The starting design was a 67-residue minibinder modelled against a PRC-barrel domain-containing protein from Acaryochloris.

Target sequence: MSTQEGALITYSSLLNRQVTNEAASERLGRVTQVWLNYQDHQVIGFTCRLGVLDNDPCTFPWDQIATLEAQRILVKTIPTPYQNVTTNLELERQIVVDTHITHEVWTSTGNFVGKISDCRIYPYSGMVMDYILTVRSLRRLTAQRFYLPPTSILSVGRGWMTVIDDFMQEIEPVSSELTLANFPTAELA

Starting binder: MVDDNVYRLVKEGNYYVLKDSDDEIVMMFNSLSKMLEFLKRLGIEVEEEDGKTYLVENGERFELIVE

Modelled complex:
């Protein structure tokens, strides 16, 4: 693990962050979509919108981030504007699943075991360290959560993932304190 | 009034489906023994007492209706 990456962030913590350019402090909107390549397990970009009526959102490749702050994303000066999601050829070359990680998790032999609820990301590279697998607990309002390494995932489709049959040997429990303490941005503001 | 402490095990075709009291699927396996292994890995044991079946998690019992 590279010490240059800083603290891990969650996919969900990126949503709704304010986006500004680095040089002029111009507000570019708030993150509405985060683009994840499930073949390489890497965040490749994000889209921000000024508001719900914004018909011309800005999409940035991940390498255009200058600084990731707890409450906002500062982007580098854009040398050539790619502000239309449908015309960004770099994003179109990759399999991208936006906005929500809600995939059902099935084993390769067809067993349903839980759902993906989030993932942890190395902030500078955008690489996924692991996904968060949520398995129902029997007690109300509780769940068991596990870090699921990308190497356990065999395939990803619309709303589902297939994992190796012996995935239980690859997962580790999530500490609830780590997840809550590091990510609620409203408490930091 | 649905009892949140009741679960159902239903055989649907080749699958064993564990459902909660709201009829939502908790897990679904094509082998009962594999489902029991998974439950045990999660810290959930199966107990039988007086003709009733229970799932036990951290010492708390949840009635399991086997259909």
């Amino acid at each position: 693990m590279s010490t240059q990456e800083g603290a891990l962030i969650t996919y969900s913590s990126l949503l709704n962050r304010q986006v500004t350019n680095e040089a002029a402090s111009e507000r570019l909107g708030r993150v509405t979509q985060v683009w994840l390549n499930y073949q390489d397990h890497q965040v490749i970009g994000f889209t921000c919108r000024l508001g719900v009526l914004d018909n011309d959102p800005c999409t940035f490749p991940w390498d255009q981030i200058a600084t990731l702050e707890a409450q906002r994303i500062l982007v580098k000066t854009i040398p050539t504007p790619y502000q239309n999601v449908t015309t960004n050829l770099e994003l179109e070359r990759q399999i991208v699943v936006d906005t929500h990680i809600t995939h059902e998790v099935w084993t390769s032999t067809g067993n349903f075991v839980g759902k993906i609820s989030d993932c942890r990301i190395y902030p500078y590279s955008g690489m996924v360290m692991d996904y968060i697998l949520t398995v129902r607990s029997l007690r109300r309002l509780t769940a068991q959560r596990f870090y699921l390494p990308p190497t356990s995932i065999l395939s990803v489709g619309r709303g589902w993932m297939t994992v190796i049959d012996d995935f239980m040997q690859e997962i580790e429990p999530v500490s609830s304190e780590l997840t809550l303490a590091n990510f609620p941005t409203a408490e930091l503001a | 009034m649905v009892d949140d402490n009741v679960y159902r095990l239903v055989k649907e075709g080749n699958y064993y489906v564990l459902k909660d009291s709201d009829d939502e699927i908790v897990m679904m396996f094509n082998s009962l023994s594999k489902m029991l292994e998974f439950l045990k890995r999660l810290g959930i044991e199966v107990e039988e007492e007086d003709g009733k079946t229970y799932l036990v998690e951290n010492g708390e019992r949840f009635e399991l209706i086997v259909e």

The binder's third strand lay alongside the target's strand at N111 to V113, with binder M28 making a backbone hydrogen bond to target F112. The binder's helix set F38 and L42 against a hydrophobic patch formed by target V113, V135, F146, F167 and M168. Binder Y7, I44, L55, E57 and F62 gathered around target L138, while binder D20, E60 and D4 formed salt bridges with target R136, R139 and R140, respectively.

All structures and outcomes here were computed, and none was measured. Each trial applied its swaps to the template, the best design up to that point.

## Trial 1: M27V/F29I

M27V/F29I was predicted to be a large regression from the template. Binder position 27, on the third strand, only grazed the target before and after. Binder F29 had rested on target N111 and V113, whereas isoleucine reached only N111. The shorter, branched side chain may have filled this site poorly, though the swaps were not tested apart.

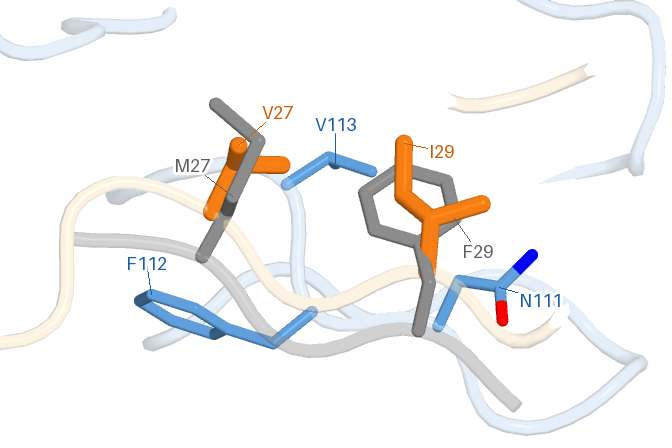
F29I and M27V near target N111, F112 and V113, with old side chains gray, new ones orange and target residues blue. Each close-up shows one of several predicted models, with close polar atoms joined by dashes; some don't hold up in repeat predictions, and the text doesn't count them.

## Trial 2: D4Q/F62W

With D4Q/F62W built in, the binder was expected to be an essentially unchanged partner. Glutamine in the binder's loop gave up the salt bridge to target R140, while tryptophan lay against target L138 and R139 as phenylalanine had. Binder E57 also lost its hydrogen bond to the target's R139 backbone. Either these polar contacts mattered little or the larger ring offset their loss.

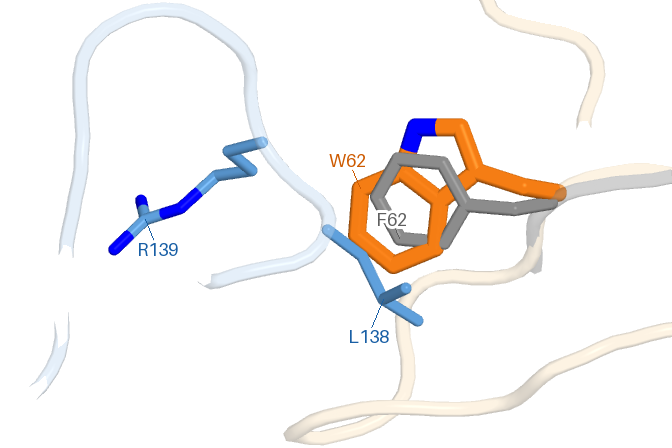
F62W beside target L138 and R139, with the old binder laid onto the new pose.

## Trial 3: D4S/E57Q

Predicted engagement of the target by the D4S/E57Q variant waned. Binder S4 merely brushed target R140. On the fifth strand, binder E57 had touched target S137 and L138 and hydrogen-bonded to the backbone of L138 and R139; glutamine kept only the L138 contacts. Since the D4 salt bridge had just seemed dispensable, E57Q was the likelier cause.

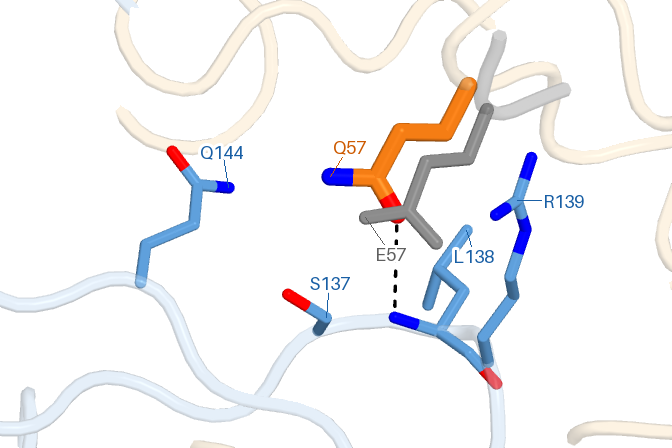
E57Q beside target S137, L138, R139 and Q144.

## Trial 4: N30S/L42H

Once N30S/L42H was in the sequence, predicted affinity was far lower. No reliable pose emerged, so the new contacts could not be read. Binder N30 had hydrogen-bonded to target T109 and N111, and binder L42 had nestled against target V135, Q144 and F146. A polar histidine may have suited that largely hydrophobic site badly, but serine could have contributed.

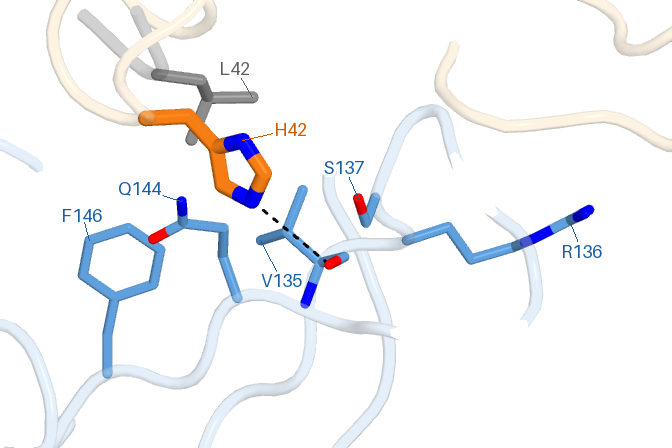
L42H with target V135, R136, S137, Q144 and F146.

## Trial 5: N30D

N30D came out as a predicted improvement on the template. This binder loop position kept its backbone hydrogen bond to target N111 but released the backbone of target T109. Binder Y15 took up that bond and settled against target G110, while binder E37 replaced R41 in packing against target M168. Aspartate cannot donate a hydrogen bond as asparagine does, so the gain may have come from this rearrangement. N30D was carried forward.

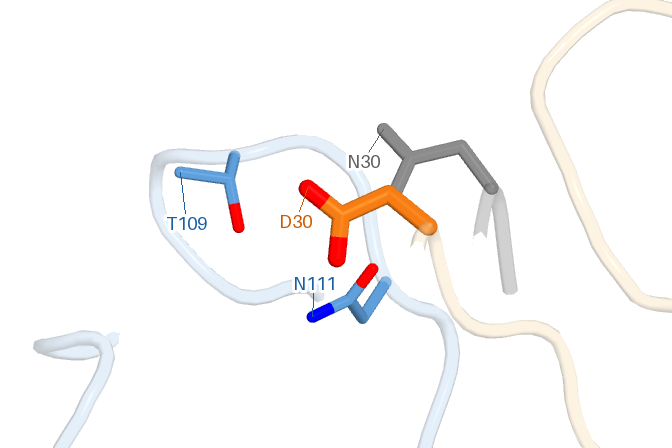
N30D beside target T109 and N111.

## Trial 6: F29K

Given F29K, the target was predicted to find the binder a much looser partner. The complex could not be modelled with any certainty. Lysine replaced the binder ring that had covered target N111 and V113, and a flexible, charged side chain was plausibly a poor substitute there.

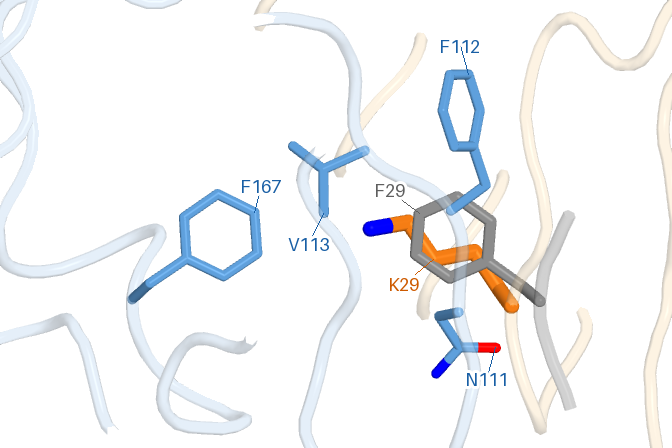
F29K with target N111, F112, V113 and F167.

## Trial 7: E57I/F62Q

Modelled engagement by the E57I/F62Q variant fell sharply, and the pose shifted. Binder I57 met target L141 instead of the S137 to R139 stretch, and binder Q62 made no lasting contact. Binder Y7 lost its hydrogen bond to target L138, L55 its packing there, and L42 its bond to target Q144. Removing a carboxylate and an aromatic ring together apparently unseated this side of the interface.

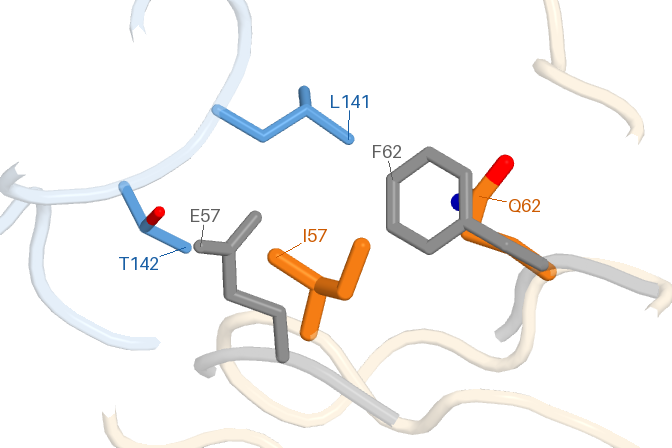
E57I and F62Q with target L141 and T142, the old binder laid onto the new pose.

## Trial 8: D4E/R41F

With D4E/R41F in place, computed affinity was higher. Binder E4 had no persistent target contact, and Y15 slipped off target G110. On the binder's helix, R41 had hydrogen-bonded to the backbone of target M168 and I171; phenylalanine instead packed against both residues and target F146. Extending the hydrophobic contact probably outweighed the lost bonds, although R41F was not isolated. Both swaps entered the template.

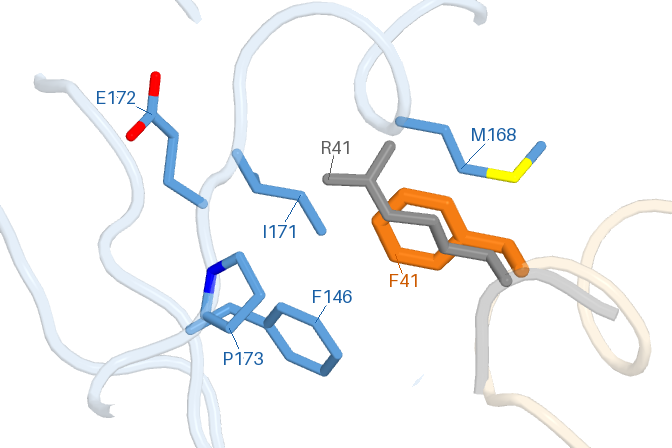
R41F among target F146, M168, I171, E172 and P173.

## Trial 9: F29K

F29K, tried on the updated template, registered as a large predicted regression. This time a pose was available: the binder's lysine touched target N111 and hydrogen-bonded to the backbone of target F112, but missed V113. The added polar bond apparently could not replace the ring's broad nonpolar surface.

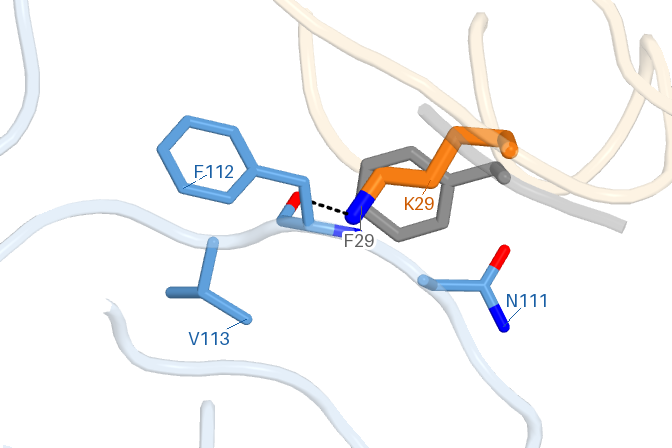
F29K beside target N111, F112 and V113.

## Trial 10: E24D/F29V

Carrying E24D/F29V, the binder was expected to be a looser partner. Binder loop position 24 only skimmed target R136 with either acid. Valine at 29, like isoleucine, kept target N111 and lost V113, suggesting that hydrophobicity without the ring's size and shape was insufficient.

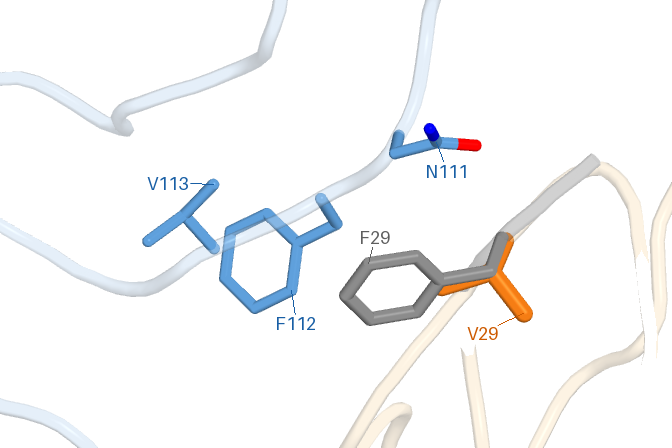
F29V beside target N111, F112 and V113.

## Trial 11: D22Y

Predicted engagement by the D22Y variant stayed about the same. In the template, binder loop residue D22 formed a salt bridge with target R140. Tyrosine packed against that arginine instead, as did binder E4. Aromatic rings can pair well with arginine, so the exchange may have been roughly even. The template kept D22.

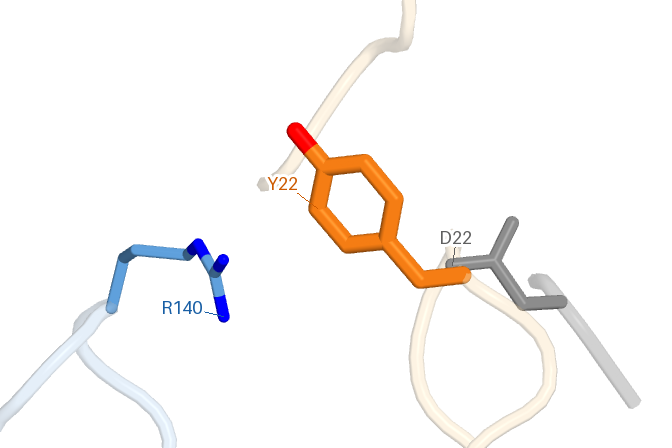
D22Y beside target R140.

## Trial 12: Y7M/F29K

Once Y7M/F29K was introduced, predicted affinity was lower. Methionine on the binder's first strand still touched target L138 but lacked tyrosine's hydrogen bond to its backbone. Binder K29 again bonded to target F112 and missed V113. Binder M28 lost its backbone pairing with F112, F38 lost V113, and Y15 moved its bond from target T109 to G110. The contacts did not explain why the drop was smaller than with F29K alone.

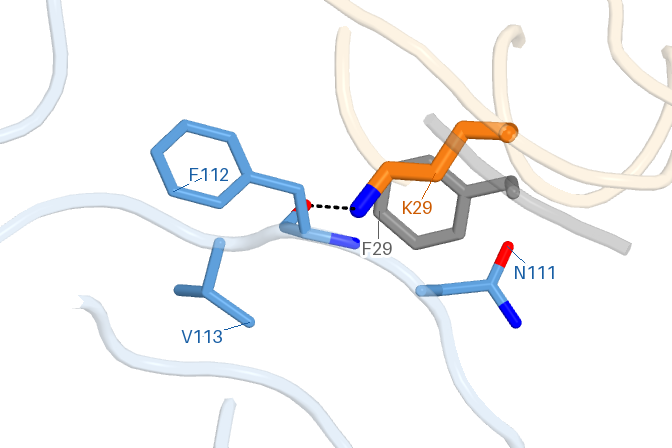
F29K with target N111, F112 and V113.

## Trial 13: M28R/F29K

M28R/F29K was computed to be a large step back from the template. Binder R28 kept the backbone pairing with target F112 and traded methionine's contact with target W106 for a hydrogen bond to the target's G110 backbone. Binder K29 touched only target N111, and F38 again lost V113. Because F29K alone had done comparable damage, this said little about arginine.

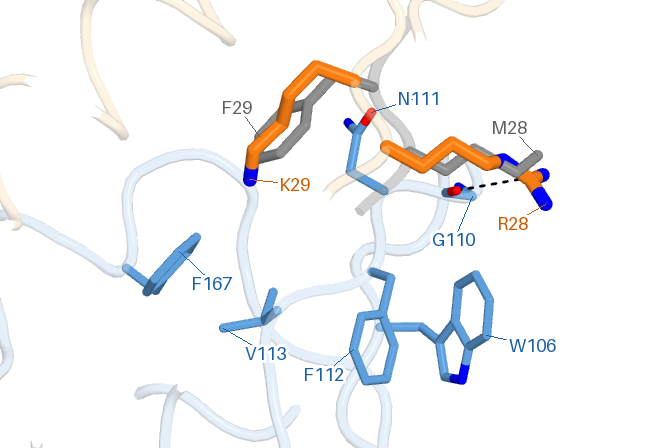
M28R and F29K with target W106, G110, N111, F112, V113 and F167.

## Trial 14: I25M/M28R

With I25M/M28R, the target was predicted to gain a tighter partner. Binder loop residue I25 had only brushed target F112 and R136, whereas methionine lay against target W106 and F112. Binder R28 kept both the W106 contact and the F112 pairing, and added a hydrogen bond to the target's G110 backbone. Binder Y15 also returned to G110.

Both long side chains seemed suited to this aromatic surface, and neither could be credited alone. Binder F29 lost target V113 here, so that contact could not be the whole reason for the ring's value. Both swaps were carried forward.

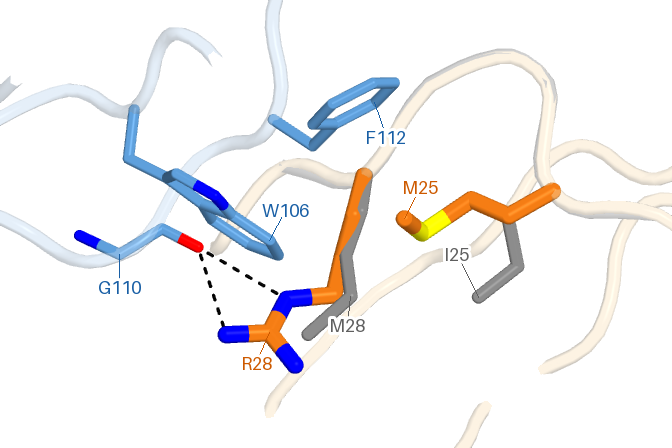
M28R and I25M beside target W106, G110 and F112.

## Trial 15: E57L

Modelled engagement by the E57L variant weakened. The binder's leucine still touched target L138 but lost S137 and the hydrogen bonds to the L138 and R139 backbone. As a lone swap, it suggested that this target loop preferred a carboxylate, able to accept bonds from backbone amides, to nonpolar contact alone.

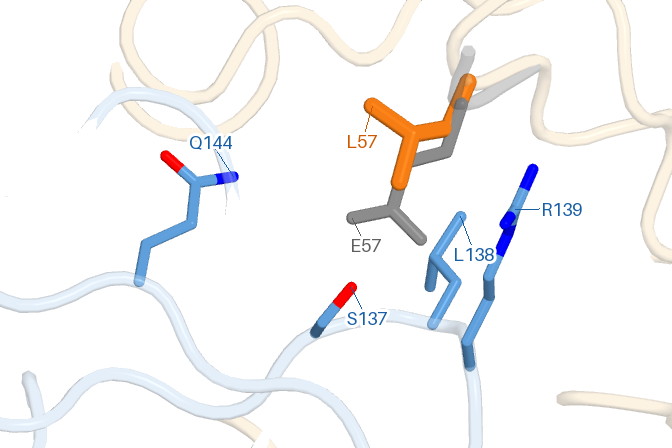
E57L beside target S137, L138, R139 and Q144.

## Trial 16: L55F/E57R

After L55F/E57R, expected affinity was far lower. Binder F55, on the fifth strand, met target L138 as leucine had, but binder R57 held no stable contact. Arginine could not accept glutamate's hydrogen bonds and may have been repelled by the arginine-rich target loop. Any cost from the bulkier F55 remained unresolved.

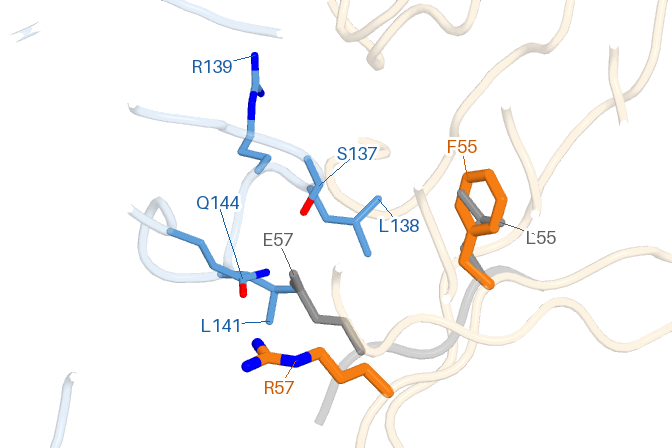
E57R and L55F with target S137, L138, R139, L141 and Q144.

## Trial 17: R28T/F38L

R28T/F38L marked a large predicted regression from the template. Binder T28 kept the strand pairing and made further contact with target F112, but lost W106 and G110. On the helix, binder F38 had spanned target V113, V135, F167 and M168; leucine reached only M168. Binder D30 also replaced F29 in packing against target N111. Both smaller side chains left target surface uncovered, and either could have driven the loss.

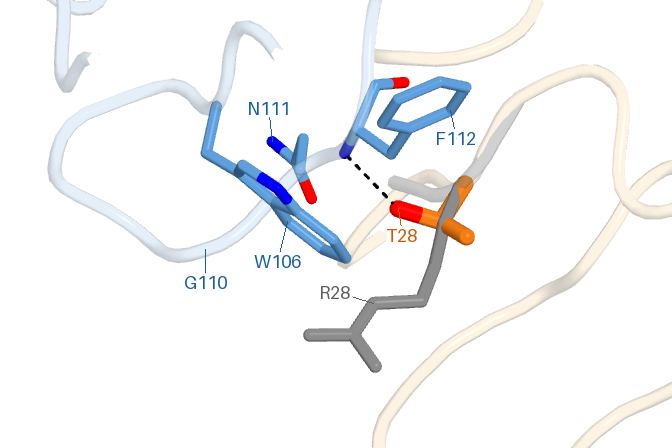
R28T beside target W106, G110, N111 and F112.

## The resulting design

The best design overall came from trial 14. It carried D4E/I25M/M28R/N30D/R41F, had a confidently modelled interface, and was predicted to bind far better than the start.

Final binder: MVDENVYRLVKEGNYYVLKDSDDEMVMRFDSLSKMLEFLKFLGIEVEEEDGKTYLVENGERFELIVE

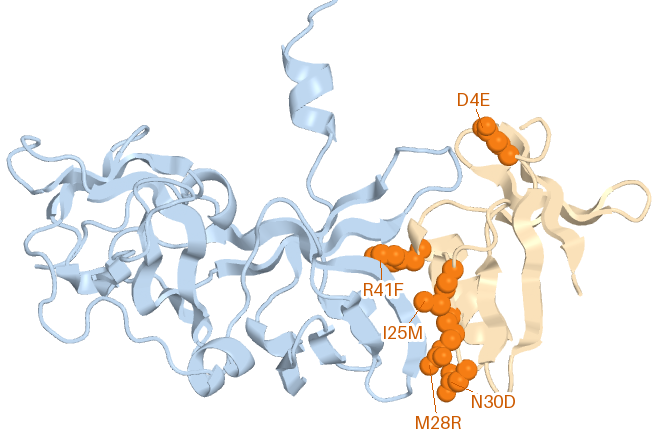
The whole final complex, with the target pale blue, the binder pale orange and side chains that differ from the start as orange spheres.

## What this target wants

Along the target's strand, the predictions favored backbone pairing between binder position 28 and target F112, with phenylalanine at 29 and aspartate at 30. Long side chains at binder 25 and 28, methionine and arginine together, covered target W106 and reached G110.

Over the target's hydrophobic patch, from V113 and V135 to F146, M168 and I171, they favored large nonpolar side chains: binder F38, F41 and L42, though each was changed only alongside another swap.

At the target's L138 loop, they favored glutamate at binder 57 to bond with the backbone, supported by Y7, L55 and an aromatic residue at 62. Binder D20 and E60 complemented the target's arginines but went untested, while the salt bridges from binder positions 4 and 22 appeared replaceable.

Above all, the predictions argued against replacing binder F29 or E57, since every variant that did so fared worse. On weaker evidence from paired swaps, they also disfavored shrinking the side chains at 28 and 38 or putting polar ones at 42 and 62.